A minibinder for an SRPBCC family protein, one candidate at a time

The target is an SRPBCC family protein from a Chloroflexota bacterium, and the sequence used here may be one domain of it.

Target sequence: MHSAIGIRIEAPPERVIALAGDISRWPELLPHYRRVTVHGHREGRVVAQMVAVRAFGPLPFPVTWRTEQWADTSDPADLRLRFFHVRGVTKSMDVTWHIRARDGGSDVTIEHTFQRGIPLIGRRLLPAFVDRFFTRPIAGRTLATFKQLAEADDIRPTDLSALVGAVDLGHPTDVAANKRAMLDESMDASRK

Starting binder, 64 residues: DEEEDEDEEEFANLTPEERKLFRRVSDELMEEFDKGEDNDDAVDAQEPGLILLFVFYLKRKRKR

Predicted starting complex, target first:
Amino acid sequence: MHSAIGIRIEAPPERVIALAGDISRWPELLPHYRRVTVHGHREGRVVAQMVAVRAFGPLPFPVTWRTEQWADTSDPADLRLRFFHVRGVTKSMDVTWHIRARDGGSDVTIEHTFQRGIPLIGRRLLPAFVDRFFTRPIAGRTLATFKQLAEADDIRPTDLSALVGAVDLGHPTDVAANKRAMLDESMDASRK
Amino acid sequence: DEEEDEDEEEFANLTPEERKLFRRVSDELMEEFDKGEDNDDAVDAQEPGLILLFVFYLKRKRKR
């Protein structure tokens, strides 16, 4: 199975990857992510358990999986967030966010590749069902939410150095203090 | 009338017994995931529930 979804985000690629690249913040930022538990790091990858909720009208359905997650910023024209599922129904799914600069903003595409066979219920029907009803809707909502966050100036991490050390940014529960510090930094630069 | 609403309507139009089973499975998974124990057993516990949803989808797809 291979699928792709995309969205236009009117924000620089570095802002997009700084917001989306810290998955420990996803439950705060994304209403459909119930929990992200970081188990640790493995060879430069974050190892985390993800819990998201897919709502079918009034019927919520939770899903969970374990992923390895990392960033590849070696190509400044195509910043990439990478996920590889190591546990769960979608084990072996390979996910790439392509965050590409265009016209002063970002064209963001999420590609999913999933090759695991499921012998009990046929090879094509179950992967297509998971993609149709879980993978695409969850990823699409994630993109739409990050579009709203990235296009709003009041939620912005600090400069590009934060992309590598996002875990060490110091995320206190006082969001107002962090928001003021980020805004004052931007305002001071324009005043002088 | 939105296309995503039609997809949600397909699962929302379960029989009362199917809806009750769906809710029971969802509540059990939610409670399991809320324990805060993120281990391989919790990840593996969801597969029967996803298979159940898949069976519901196949039954409705054949009927249509």

Every structure and every verdict on binding below is computed, and no experiment stands behind any of them.

The first candidate carries M30D. M30 sits on the binder's helix 2, where it packs against the target's R34, V53 and P62. The short version for M30D: likely no change in binding, so the starting design remains the running best. D30 forms a salt bridge with the target's R34, and the binder's E10 gains one with R132. The new charge pairing probably makes up for the lost nonpolar packing.

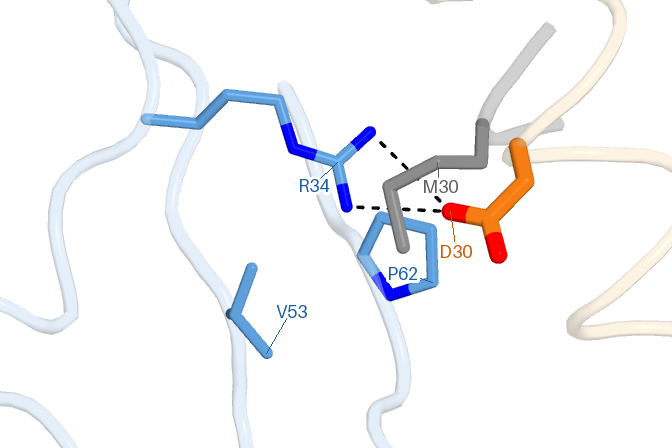
Close-up of M30D, with the old side chain in gray, the new one in orange and the target's R34, V53 and P62 in blue. In every panel, a dashed line is a polar contact in that particular model; the text follows the consensus of the predictions, so the two can differ.

Next comes F22D, also on helix 2. F22 lays its aromatic ring against the target's L59 and F61. In the F22D variant, recognition of the target is predicted to be much poorer, and the running best stays as it was. The model finds no placement it trusts for this candidate, so there are no new contacts to read. A likely reason is that a small, charged side chain cannot replace a large nonpolar one beside leucine and phenylalanine.

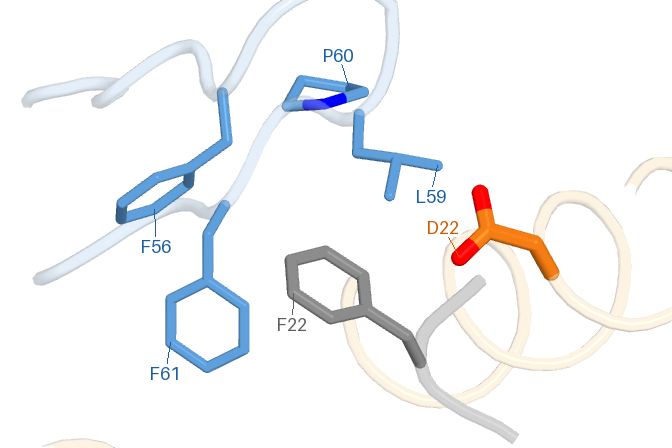
Close-up of F22D, the variant laid onto the earlier design's pose, with the target's F56, L59, P60 and F61.

The next mutation is L53Y, on helix 3. L53 packs among three of the target's phenylalanines, F61, F129 and F134. What happens to binding with L53Y is that it is expected to go down, and the candidate is dropped. Its pose is too uncertain to show where Y53 would go. Tyrosine is bulkier than leucine and brings a polar hydroxyl, which may suit this greasy spot badly.

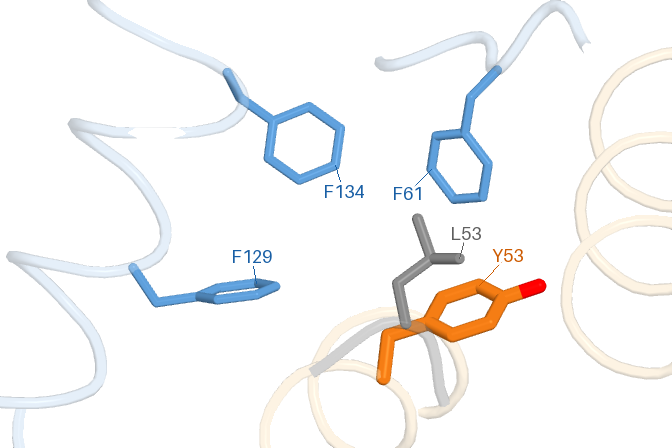
Close-up of L53Y, with the target's F61, F129 and F134.

Then S26M, back on helix 2. The side chain of S26 hydrogen-bonds to the backbone of the target's P60. If S26M is engineered into this binder, the target is predicted to find it a much looser partner, and the starting design is kept. Again the model offers no reliable pose. Methionine's side chain cannot make serine's hydrogen bond, and it is also much larger; either could plausibly hurt.

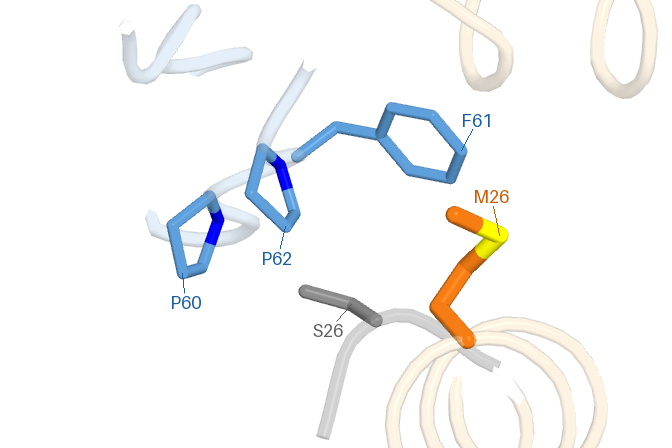
Close-up of S26M, the variant laid onto the earlier design's pose, with the target's P60, F61 and P62.

The following candidate has V43E, on helix 3. V43 packs against the target's R87. After V43E, the predicted affinity for the target is higher, and this candidate becomes the running best. E43 forms a salt bridge with R87, hydrogen-bonds to Q49, and packs on R87 and G88. The backbone of the binder's N39 also gains a hydrogen bond to R87. An acid facing an arginine is probably the heart of the gain.

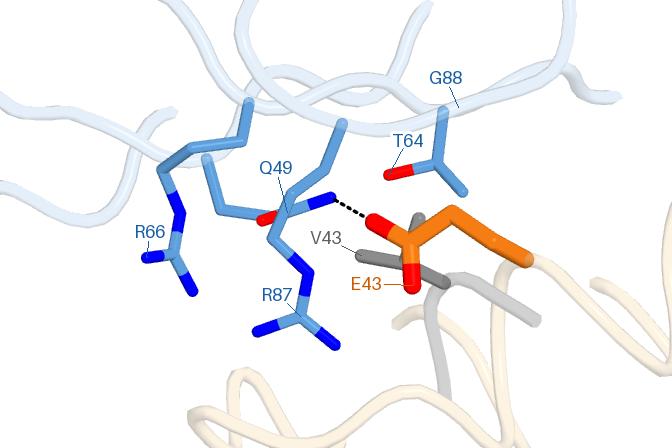
Close-up of V43E, with the target's Q49, T64, R66, R87 and G88.

Two mutations now arrive together, D38N and E47D. D38, in the loop before helix 3, forms salt bridges with the target's R66 and R87, while E47, on helix 3, only grazes P119 and L120. The binder with D38N and E47D should bind the target less avidly than the running best, by prediction, so the V43E design stands. N38 keeps no steady contact, D47 lightly touches V89, and N39's backbone hydrogen bond to R87 disappears. Losing a negative charge near two arginines fits the drop, but the pair was not separated.

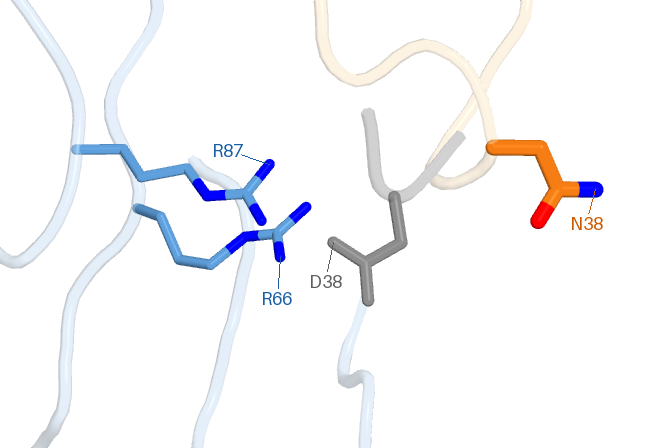
Close-up of D38N, with the target's R66 and R87.

Another pair follows, N39Q and E47I. N39 offers its backbone hydrogen bond to the target's R87, and E47 has the same slight touch on P119 and L120. The short version for N39Q with E47I: likely no change in binding, and the running best is kept. Q39 has no steady contact, I47 brushes V89 and I118, and D38 loses its salt bridge with R66. The contacts alone don't explain why these losses cost nothing.

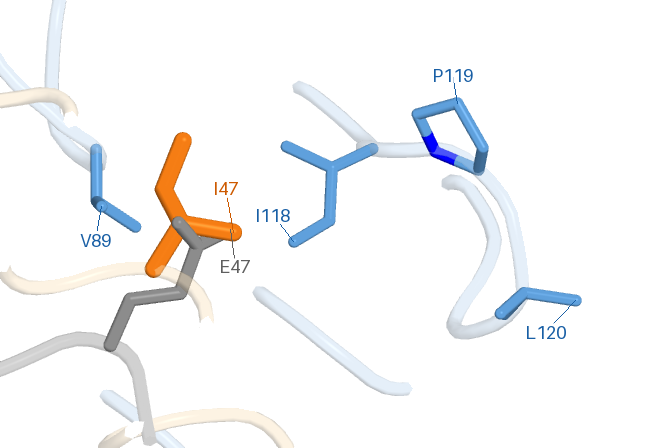
Close-up of E47I, with the target's V89, I118, P119 and L120.

L53M returns to helix 3. In the running best, L53 packs on the target's F56, F61, F129 and F134. In the L53M variant, recognition of the target is predicted to be intact, and the V43E design is still the one to beat. M53 keeps F56, F61 and F129 but lets go of F134, while the binder's F22 picks up P60. Methionine is nonpolar like leucine, which probably explains the tolerance.

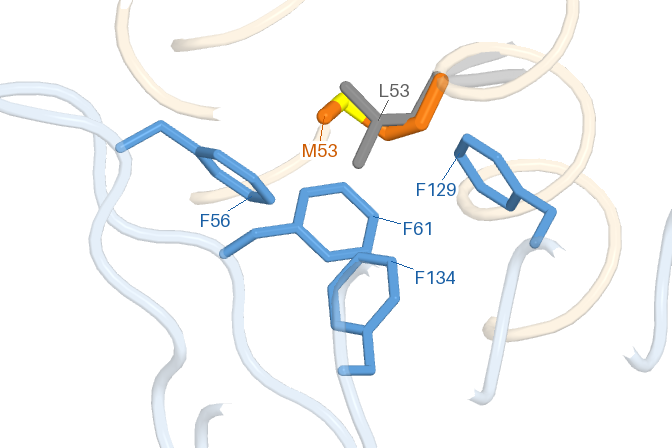
Close-up of L53M, with the target's F56, F61, F129 and F134.

M30F revisits helix 2. M30 now packs on the target's R34, V53, P60 and P62. What happens to binding with M30F is that it is predicted to go up, and the candidate takes over as the running best. F30 touches the same four residues. Elsewhere, the binder's D34 gains a salt bridge with R35, while N39's hydrogen bond and E43's salt bridge, both to R87, are lost. The likeliest benefit is a broad aromatic side chain on a largely nonpolar patch.

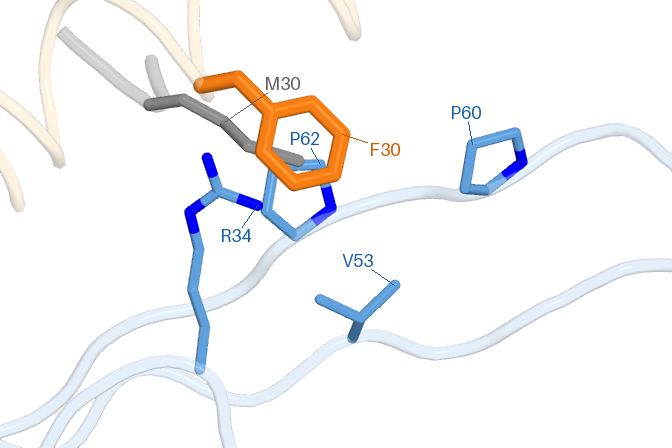
Close-up of M30F, with the target's R34, V53, P60 and P62.

E3D sits in the loop ahead of helix 1, where E3 has no steady contact with the target. If E3D is engineered into this binder, the target is expected to find it an unchanged partner, and the M30F design carries on. D3 has no steady contact either. It keeps the same charge in a place that the target does not seem to feel.

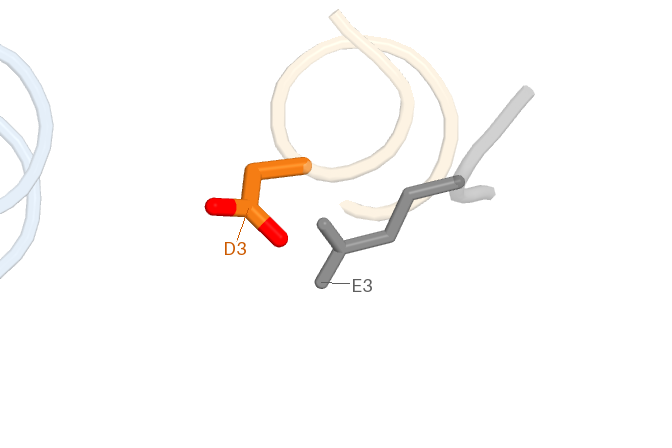
Close-up of E3D, the old binder laid onto the new pose, with no target residue close enough to be drawn.

The next candidate combines E3D with Q46L. Q46, on helix 3, hydrogen-bonds through its side chain to the backbone of the target's T64 and packs on V89. After E3D and Q46L, the predicted affinity for the target is higher, and the pair is carried forward as the running best. L46 packs on F61, V63 and V89, while D34 loses its salt bridge with R35. Since E3D alone changed nothing, the gain most likely belongs to Q46L, which trades a polar contact for wider nonpolar packing.

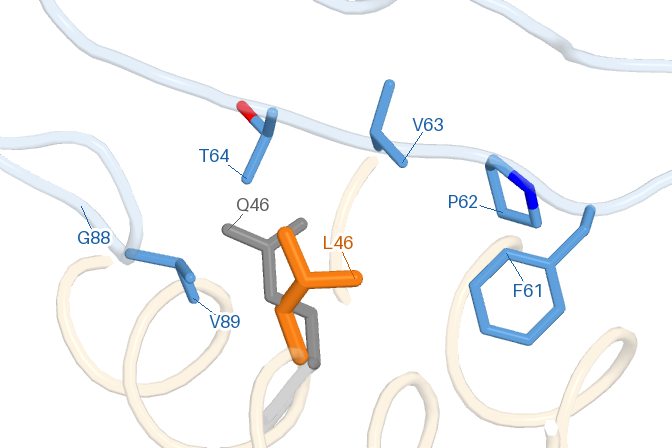
Close-up of Q46L, with the target's F61, P62, V63, T64, G88 and V89.

F54R comes next, on helix 3. F54 packs on the target's L126 and F129. The binder with F54R should bind the target far less avidly than the running best, according to the model, so it is set aside. R54 still packs on L125 and F129, and the backbone of the binder's F33 gains a hydrogen bond to R35, but I51 loses L120. A positive charge among leucines and phenylalanine is the probable trouble.

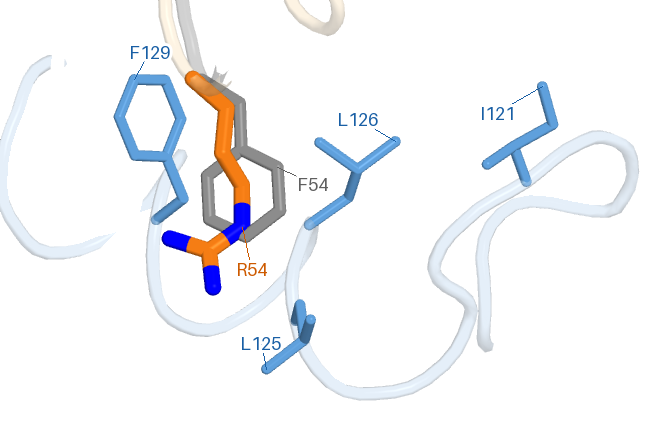
Close-up of F54R, with the target's I121, L125, L126 and F129.

G36A and L53N are tried together. G36, in the loop after helix 2, lightly touches the target's R35, and L53 packs on F61 and F129. The short version for G36A with L53N: likely much worse binding, and the running best holds. No dependable pose emerges. A polar asparagine among phenylalanines is a plausible culprit, though G36A was never tested alone.

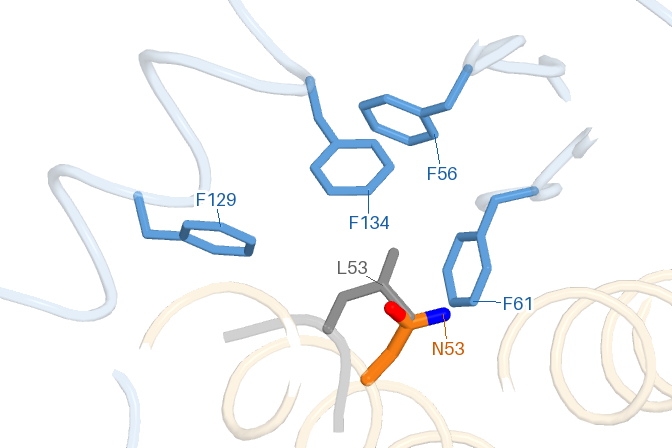
Close-up of L53N, the variant laid onto the earlier design's pose, with the target's F56, F61, F129 and F134.

L50M is another helix 3 mutation. L50 packs on the target's F61, V89 and F134. In the L50M variant, recognition of the target is predicted to be intact, and the running best does not change. M50 holds V89 and F134 and swaps F61 for V63. One flexible nonpolar side chain seems able to stand in for another.

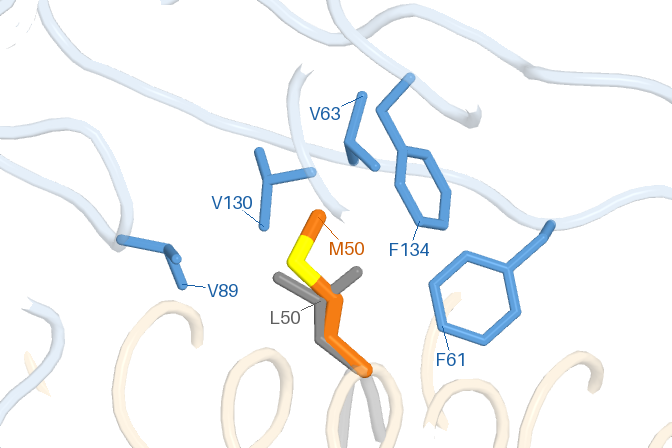
Close-up of L50M, with the target's F61, V63, V89, V130 and F134.

L50I tests the same position, with the same starting contacts on F61, V89 and F134. What happens to binding with L50I is that it is predicted to stay put, and L50 is retained. I50 keeps F61 and V89 and takes L125 in place of F134. F33's backbone gains a hydrogen bond to R35, and I51 loses L120. The nonpolar character survives, which probably matters most.

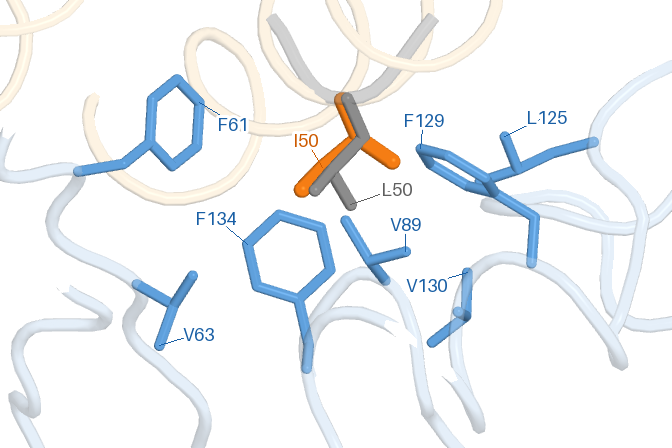
Close-up of L50I, with the target's F61, V63, V89, L125, F129, V130 and F134.

G49I changes the neighboring residue on helix 3. G49 has only a faint touch on the target's F61. If G49I is engineered into this binder, the target is predicted to find it a much looser partner, and the running best is unchanged. I49 does pack on F61, and F33's backbone gains a hydrogen bond to R35, but the binder's K61 ends up near R132, a pairing of like charges. The contacts don't account for so large a drop.

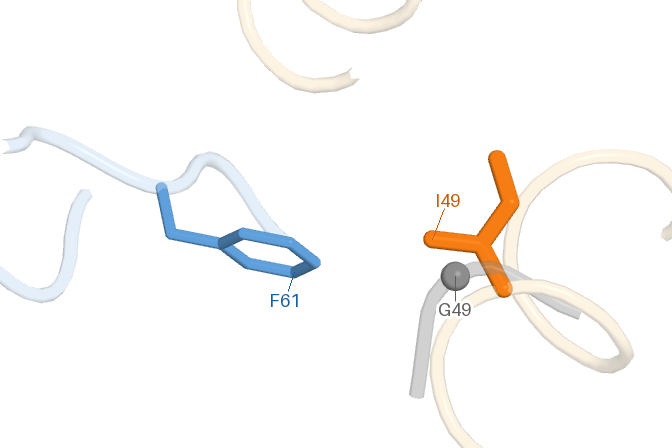
Close-up of G49I, with the target's F61.

The overall best is the design carrying V43E, M30F, E3D and Q46L, predicted to bind far better than the starting one.

Best binder sequence: DEDEDEDEEEFANLTPEERKLFRRVSDELFEEFDKGEDNDDAEDALEPGLILLFVFYLKRKRKR

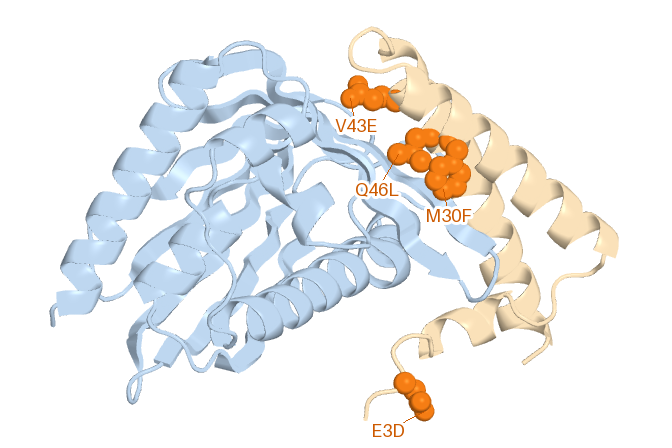
The whole complex, with the target in pale blue, the binder in pale orange, and the side chains that differ from the start as orange spheres.

What does this target want from a binder? The predictions favor a nonpolar face on helices 2 and 3, set against the target's phenylalanines, leucines, valines and prolines. At 22 and 54, they favor keeping phenylalanine over a charged side chain. Position 53 suits leucine or methionine; tyrosine looks worse, and asparagine fared badly alongside G36A. Position 50 accepts leucine, methionine or isoleucine. Position 30 does best with phenylalanine, while methionine and aspartate rank alike, and position 46 prefers leucine to glutamine.

Around that face, the target's arginines call for acids. Glutamate at 43, by R87, is the clearest case. D34 and D40 also pair with arginines in the best design, though neither was tested, and D38 may help, with the doubt that its one trial also changed E47. The predictions also favor keeping serine at 26, where it hydrogen-bonds to P60's backbone, and glycine at 49. What to avoid is charge or extra polarity in the nonpolar face, and bulk at 26 or 49. Position 3, away from the target, offers little to gain.